# Fitting a nanobody to an IS30 family transposase

This site posed a mixed chemical problem. It offered a β-strand with polar backbone groups, aromatic and aliphatic side chains nearby, and charged residues among them. A binder had to cover the greasy surface while replacing the hydrogen bonds lost when water left. The target was an IS30 family transposase from Gammaproteobacteria, possibly just one domain of it, and the binder was a 126-residue nanobody. Binding was never measured, so every structure and outcome here is a computed prediction.

Target sequence: MKNRVSIDDRPDIVDDKSRSGDWEIDSVIGKGHSGALVTIVERVTKYTVSAQVNSKSAADVTKATINLLNPFKDIVHTITADNGKEFSYHEKISQALSAEVYFAHPYSSWERGVK

Starting nanobody: QVQLQESGGGLVAAGGSLRLSCAASGNTSSILMMGWYRQAPGKERELVASIFINGRTNYADSVKGRFTISRDNAKNTVYLAMASLKPEDTAVYYCAAIGGSATVTTGNLEELYNYWGQGTQVTVSS

Folding the sequences together gives this model.
């Protein structure tokens, strides 16, 4: 993934939850692989916004993310995502929302299942 | 689990001023932003002004320079100060809030507002 920024470089204020505007994003494939759900959570208020998209493609997820967060763009500071291919257009998201996108460590979810 | 109570509406002459209040109660820590919508007879409901939890504000072009939204965090209350009122400002004004969760199905921003007051009438006479 081009120009990925690790969660390790995310400012400490995000972990402190001392401000609003730090969001987490995830996507889930729908039944029969015919669609996906994009879910975004604000870390302090737990406010959750979601939209169904036609596919888990980078184009569809990027469009949905920008559309969902655009009403809040004046208070979007950071977005944290996993390393899924659907987030390949993270630079486009970052530019549209004037926000920094951070990525979880590559093996986090996989390792939980092994141990 | 969030309740919104509007007050301050009424009849005012053109050029006059009014201040609307919206008190929030219940699970107010879940509120991300609050705002005012208005609906004139025969027209669609439109956003007037909004204020984010961090204090950032937005206004409809038709009210910029005349209306001011503000918030008193201690009272969980949002205000809309309306000045230089025009007959075109006549409408029912609704307090609304974004909090909890929302599923967007139509791309309409209004879908994000999941708490609404009952509305207060503002009438501006010529």
């Amino acid at each position: 993934m081009k120009n990925r920024v690790s969660i390790d470089d995310r400012p400490d204020i995000v972990d402190d939850k001392s401000r609003s505007g730090d969001w987490e994003i995830d996507s889930v494939i729908g039944k029969g692989h015919s669609g996906a759900l994009v879910t975004i959570v604000e870390r302090v208020t737990k406010y959750t916004v979601s939209a169904q998209v036609n596919s888990k493609s980078a184009a569809d997820v990027t469009k949905a993310t920008i559309n969902l967060l655009n009403p809040f763009k004046d208070i979007v500071h950071t977005i944290t995502a996993d390393n899924g291919k659907e987030f390949s257009y993270h630079e486009k998201i970052s530019q549209a929302l004037s926000a920094e996108v951070y990525f979880a460590h590559p093996y986090s979810s996989w390792e939980r299942g092994v141990k | 689990q969030v309740q919104l109570q509007e007050s301050g509406g009424g009849l005012v002459a053109a050029g006059g001023s009014l201040r609307l209040s919206c008190a929030a109660s219940g699970n107010t820590s879940s509120i991300l932003m609050m705002g005012w919508y208005r609906q004139a007879p025969g027209k669609e409901r439109e956003l007037v002004a909004s204020i984010f939890i961090n204090g950032r504000t937005n206004y409809a072009d038709s009210v910029k320079g005349r209306f001011t939204i503000s918030r008193d965090n201690a009272k969980n209350t949002v205000y809309l100060a309306m000045a230089s009122l025009k007959p075109e400002d006549t409408a029912v004004y609704y307090c609304a809030a974004i909090g909890g969760s929302a599923t967007v199905t139509t791309g309409n921003l209004e879908e994000l507002y999941n708490y609404w007051g009952q509305g207060t009438q503002v009438t501006v006479s010529s």

Numbering runs sequentially along each chain rather than following an antibody scheme. At the start, the nanobody's CDR3 paired with the target strand at Thr48 and Ser50, while CDR1 and CDR2 lay against target Tyr47, Phe72 and Ile75. Every mutation was in the nanobody, and each mutant was built from the best design so far and compared with it.

## 1. Leu32→Thr

Against the starting design, this mutant lost heavily on predicted affinity. Leu32 in CDR1 had nestled among target Trp23, Glu42, Tyr47, Phe72 and Ile75, and with threonine no reliable binding mode emerged. A shorter, more polar side chain probably could not fill this largely hydrophobic patch. Leucine stayed.

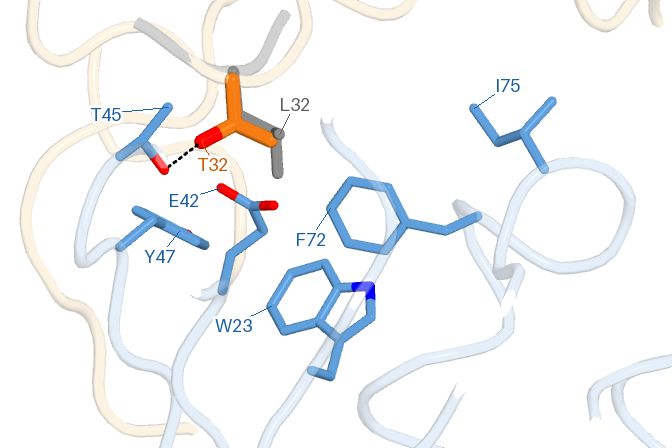
Leu32→Thr near target Trp23, Glu42, Tyr47, Phe72 and Ile75, with the old side chain gray, the new one orange and target residues blue. The close-ups each come from a single predicted structure, whose polar contacts are dashed; the discussion ignores those that don't recur across predictions.

## 2. Gly99→Ser

This mutation helped predicted binding and was carried forward. Position 99 in CDR3 only grazed target Tyr47, before and after. Elsewhere, binder Leu109 gained contact with target Phe72 while binder Ile98 lost it. These contacts offered no clear explanation, though serine may have restricted a flexible stretch of the loop.

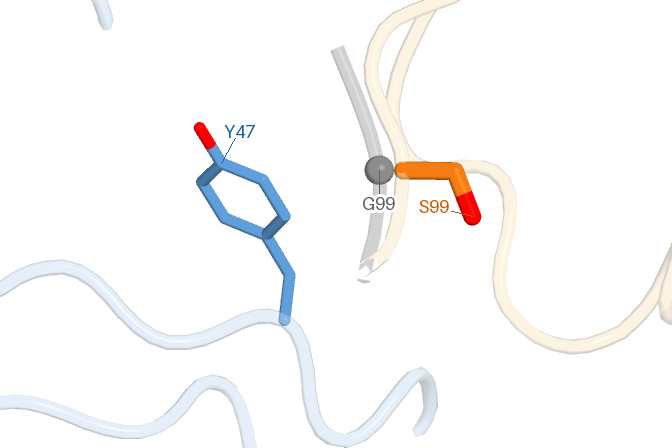
Gly99→Ser beside target Tyr47.

## 3. Ile98→Gly

Ile98→Gly left the modelled hold tighter and was kept. Isoleucine had rested against target Tyr47, which glycine hardly reached. However, binder Leu112 gained a backbone hydrogen bond to Tyr47, while binder Ser101 eased off target Thr48 and Leu109 off Phe72. Removing a branched side chain may have let CDR3 settle into a better position.

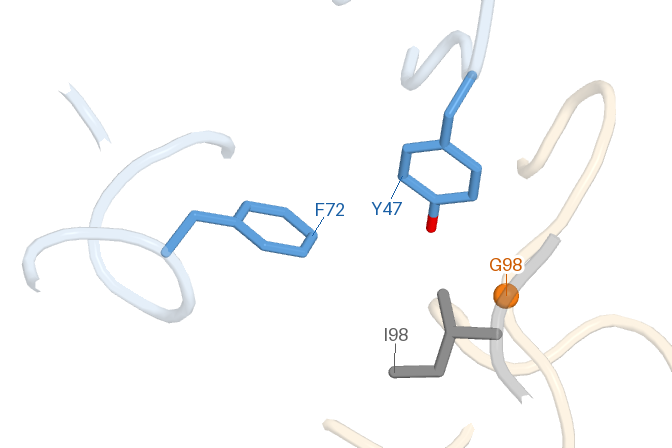
Ile98→Gly with target Tyr47 and Phe72.

## 4. Asn54→Asp/Gly100→Leu/Val104→Thr

This mutant was predicted to bind much more weakly, and it was dropped. Asn54 in CDR2 had touched target Ile75, Gly100 had paired with the backbone of Thr48, and Val104 had paired with Ser50 while covering Leu68. The mutant could not be placed with confidence. Charge near Ile75, bulk at the strand and polarity against Leu68 were all plausible causes that could not be separated.

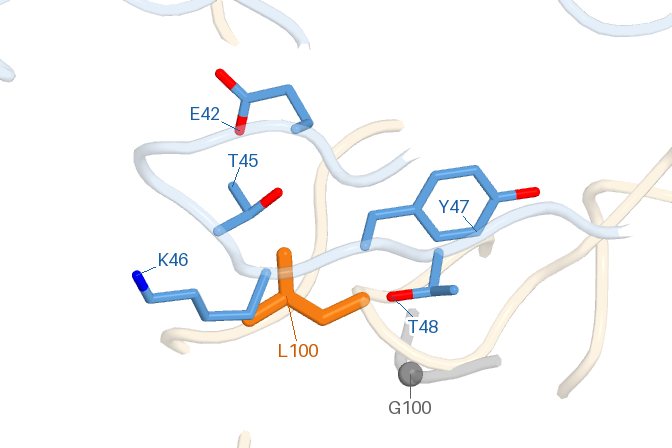
Gly100→Leu laid onto the earlier design's pose, near target Thr45, Lys46, Tyr47 and Thr48.

## 5. Ile31→Val

The computed effect was a hold neither tighter nor looser. Both residues merely brushed target Thr45, so removing a carbon from this CDR1 position apparently cost little. Isoleucine was retained.

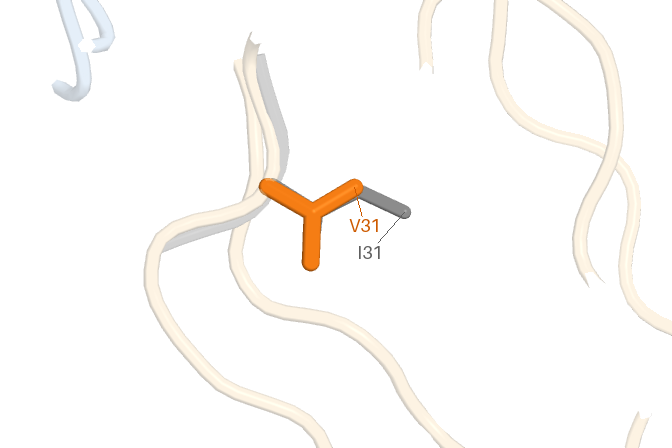
Ile31→Val, with no target residue close enough to be drawn.

## 6. Met33→Pro/Ser99→Gly/Thr103→Val

Predicted binding deteriorated sharply, and the mutant was discarded. Pro33 kept methionine's contact with target Phe72 and added Tyr47, and binder Leu112 reached target Val49. But Val103, lacking threonine's hydroxyl, lost the hydrogen bond to target Ser50, and Gly99 undid an earlier gain while still skimming Tyr47. Either loss, or proline's backbone constraint, could have outweighed the extra packing.

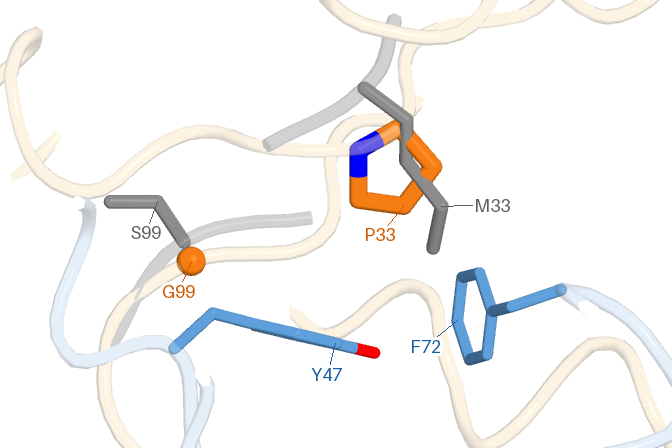
Met33→Pro/Ser99→Gly with target Tyr47 and Phe72.

## 7. Ala102→Ser/Val104→Tyr/Leu112→Met

Against the best design so far, this mutant lost on predicted affinity and was set aside. The backbone bonds at all three positions survived. Ser102 added contact with target Tyr47, Tyr104 reached Pro71 as well as Leu68, and Met112 covered Pro71 and Phe72 as leucine had. The contacts did not explain the decline: touching more of the target did not ensure a better fit.

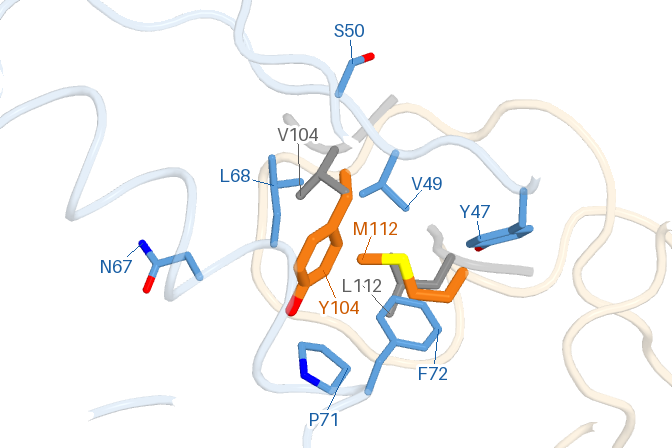
Val104→Tyr/Leu112→Met near target Tyr47, Ser50, Leu68, Pro71 and Phe72.

## 8. Leu32→Ile

This mutation was neutral for predicted binding and was not adopted. Isoleucine kept target Trp23, Glu42, Tyr47 and Phe72 but lost Ile75, while binder Ile53 picked up target Ser20. Together with the threonine result, this suggested that hydrophobic volume mattered more here than exact branching.

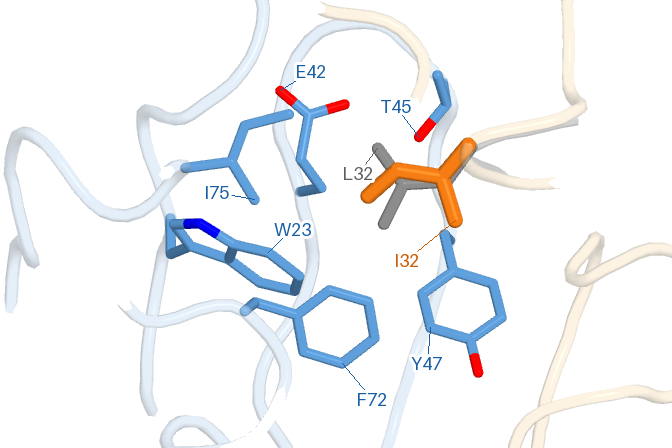
Leu32→Ile among target Trp23, Glu42, Tyr47, Phe72 and Ile75.

## 9. Ser29→Phe

Ser29→Phe left the modelled hold about as it was, so serine stayed. Like serine, the ring made only glancing contact with target Thr45. This part of CDR1 seemed too peripheral for extra hydrophobic surface to pay.

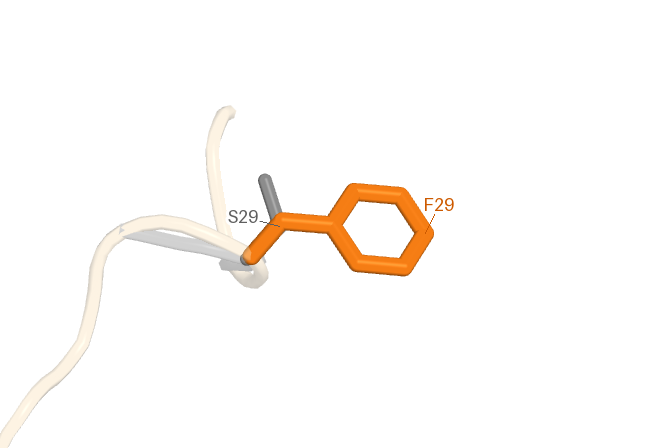
Ser29→Phe, with no target residue near enough to be shown.

## 10. Leu32→Lys/Asn54→Ile/Arg56→Pro

These mutations were predicted to weaken binding greatly, and none was kept. The nanobody shifted on the target. Lys32 retained only Tyr47 from leucine's patch and hydrogen-bonded to the backbone of target Thr45. Ile54 moved from target Ile75 to Val44 and Thr45, while Pro56 kept arginine's contact with Ile75 and added Ser20. A charge in the hydrophobic patch was a likely culprit, though the CDR2 mutations could also have contributed.

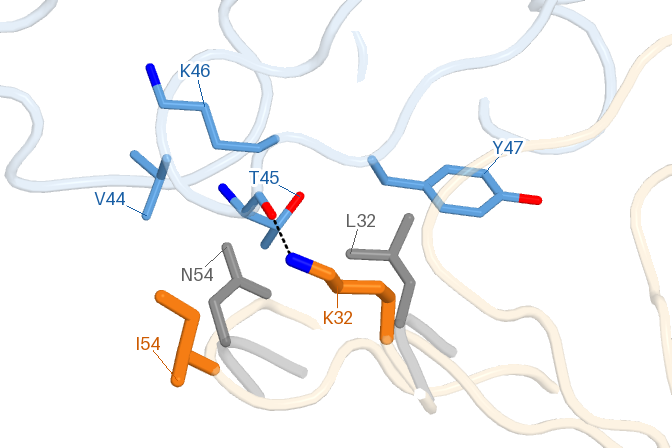
Leu32→Lys/Asn54→Ile with the old binder laid onto the new pose, near target Val44, Thr45, Lys46 and Tyr47.

## 11. Asn54→Gly/Gly100→Thr/Leu112→His

The computed hold was far looser, and the mutant was dropped. No dependable complex was obtained. The mutations removed the side chain that had touched target Ile75, added branching where Gly100 paired with Thr48, and put a polar ring where Leu112 covered Pro71 and Phe72. Any of these might have been responsible.

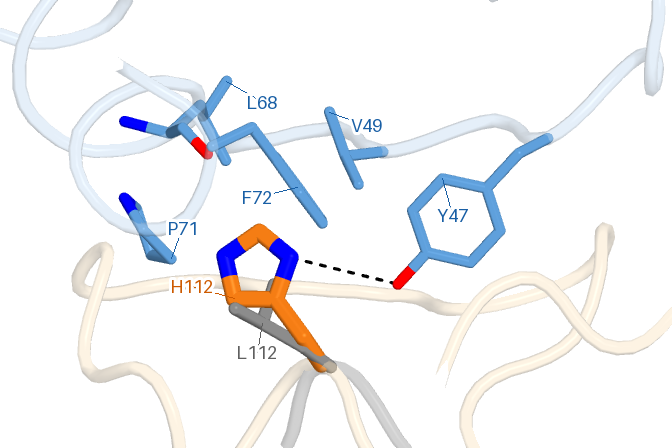
Leu112→His near target Tyr47, Val49, Leu68, Pro71 and Phe72.

## 12. Ala102→Trp

Predicted binding deteriorated, so alanine stayed. Tryptophan gained contact with target Tyr47 and kept the backbone bond to Thr48, but lost the one to Ser50. Binder Met33 also gained contact with Tyr47, and Thr103 with Ser50. The large indole probably disturbed the strand pairing by more than this packing could repay.

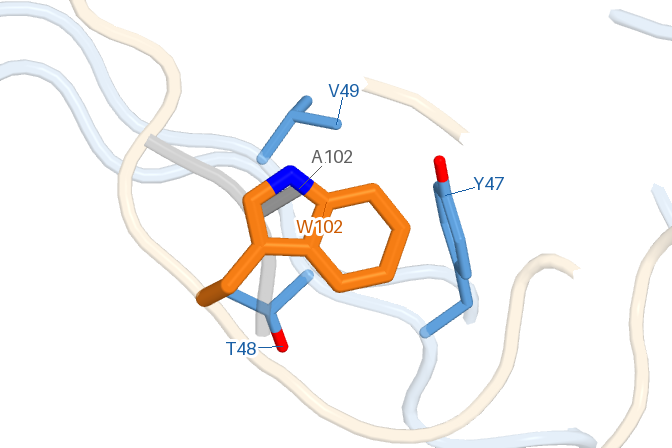
Ala102→Trp beside target Tyr47, Thr48 and Val49.

## 13. Ile31→Val/Ser101→Leu/Leu112→Ala

This mutant lost on predicted affinity against the best design so far and was not kept. Val31 still brushed target Thr45, Leu101 made fuller contact with Thr48, and binder Ala102 gained Tyr47. Ala112 kept the backbone bond to Tyr47 and contact with Phe72, but no longer reached Pro71. Since Ile31→Val alone had been neutral, suspicion fell on the other two, particularly the shortened side chain at 112.

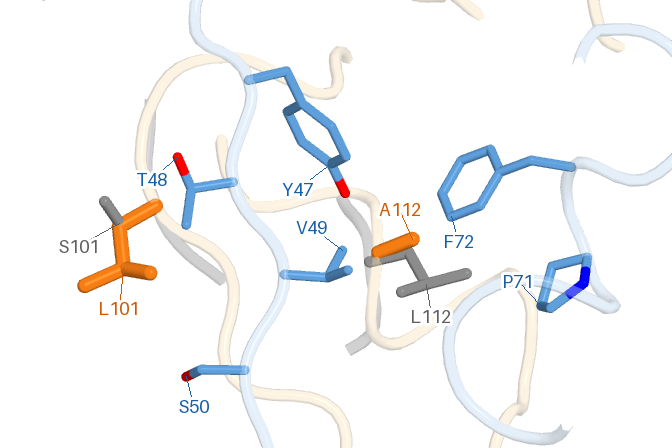
Ser101→Leu/Leu112→Ala near target Tyr47, Thr48, Pro71 and Phe72.

## 14. Arg56→His/Ala102→Val/Thr105→Asp

This combination helped predicted binding and became the best design so far. Arg56 had begun in a salt bridge with target Asp74 but by now lay against Ile75. His56 contacted Asp74 and hydrogen-bonded to it, and binder Asn54 gained a bond to that residue's backbone. Val102 preserved the pairing with target Thr48 and Ser50 while adding contact with Tyr47 and Val49, as might suit a compact, strand-favoring residue. Position 105 had no persistent target contact either way. No mutation could be credited individually.

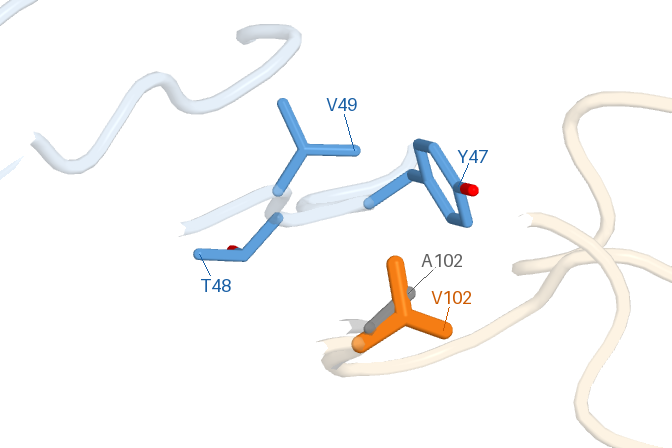
Ala102→Val beside target Tyr47, Thr48 and Val49.

## 15. Ser101→Phe

Ser101→Phe left the modelled hold essentially unchanged and was not adopted. Serine had hardly met target Thr48, whereas the ring lay across Thr48 and Ser50. These small polar residues probably offered little hydrophobic reward.

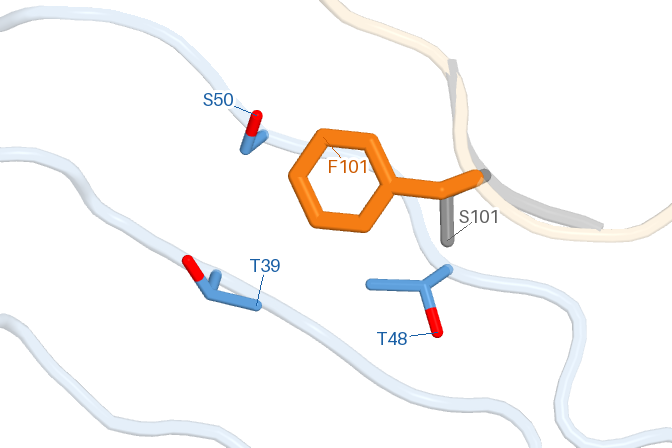
Ser101→Phe near target Thr39, Thr48 and Ser50.

## 16. Ile53→Val/Gly100→Leu/Leu112→Asn

This mutant was predicted to bind far more weakly and was discarded. Its position on the target was unresolved. Ile53 in CDR2 had only skirted target Ser20, Thr45 and Ile75, so the likelier causes were bulk at Gly100, opposite Thr48, or a polar amide facing Pro71 and Phe72.

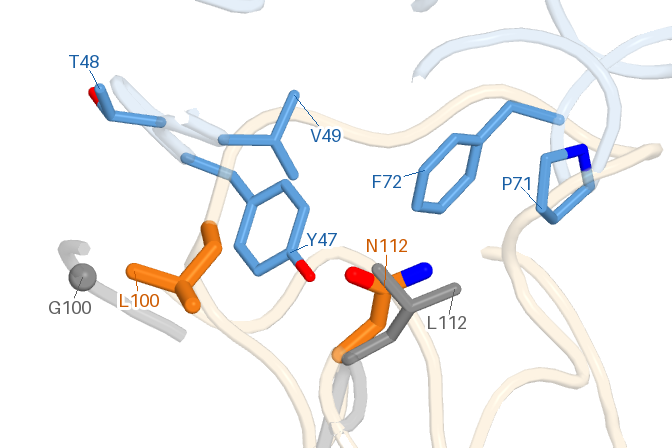
Gly100→Leu/Leu112→Asn laid onto the earlier design's pose, near target Tyr47, Thr48, Pro71 and Phe72.

## 17. Ser101→Ala

The computed hold was neither tighter nor looser, and serine remained. Alanine sat more closely against target Thr48 without apparent benefit. With phenylalanine also neutral, this position seemed indifferent to size and did not appear to need its hydroxyl.

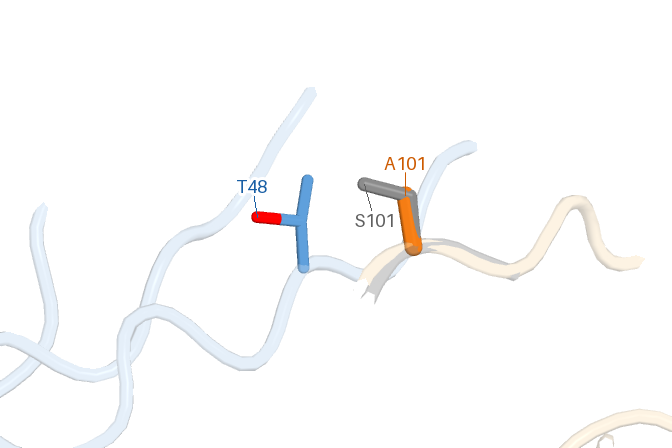
Ser101→Ala beside target Thr48.

## 18. Ser29→Asp/Ile31→Leu/Leu112→Gly

Predicted binding deteriorated severely, and the mutant was dropped. No trustworthy binding mode was found. Positions 29 and 31 had only grazed target Thr45 and had tolerated other mutations. That pointed toward the loss of leucine's cover over Pro71 and Phe72, although the new charge at 29 could not be excluded.

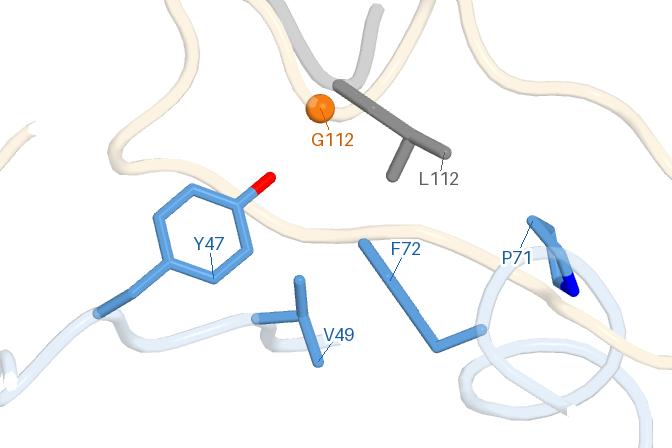
Leu112→Gly laid onto the earlier design's pose, near target Tyr47, Val49, Pro71 and Phe72.

## The best design and what the target wants

Mutant 14 was the best overall, carrying Arg56→His/Ile98→Gly/Gly99→Ser/Ala102→Val/Thr105→Asp. It was predicted to bind far better than the starting nanobody, with a confidently modelled interface.

Final nanobody: QVQLQESGGGLVAAGGSLRLSCAASGNTSSILMMGWYRQAPGKERELVASIFINGHTNYADSVKGRFTISRDNAKNTVYLAMASLKPEDTAVYYCAAGSGSVTVDTGNLEELYNYWGQGTQVTVSS

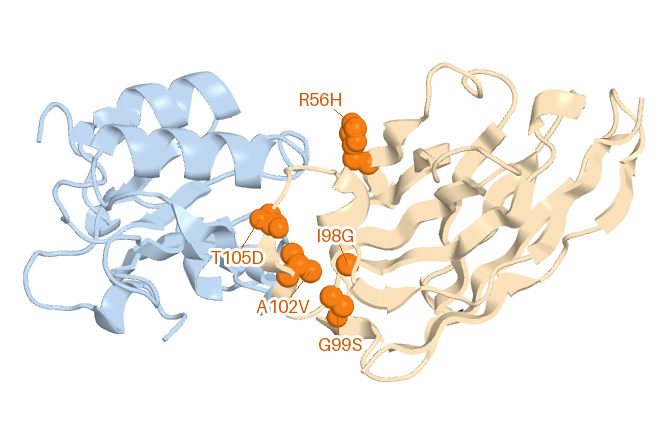
The whole final complex, with the target pale blue, the binder pale orange and side chains that differ from the start shown as orange spheres.

The predictions favored a binder that paired its backbone with target Thr48 and Ser50 through positions 100, 102 and 104. The best design had glycine at 100 and compact valines at the other two, facing target Tyr47, Val49 and Leu68. Glycine at 98 and serine at 99 each helped, perhaps by shaping the loop.

They also favored hydrophobic cover: leucine or isoleucine at 32 against target Trp23, Tyr47 and Phe72, and leucine at 112 over Pro71 and Phe72, supported by binder Met33, Phe52 and Leu109. At target Asp74, hydrogen-bonding partners such as binder Asn54 and His56 accompanied a gain.

The predictions argued against a small polar or charged residue at 32 and a bulky ring at 102. Every mutant that replaced Gly100 or Leu112 also fared worse, though always alongside other mutations. Single mutations at 29, 31 and 101 brought no predicted benefit, even when they added contact.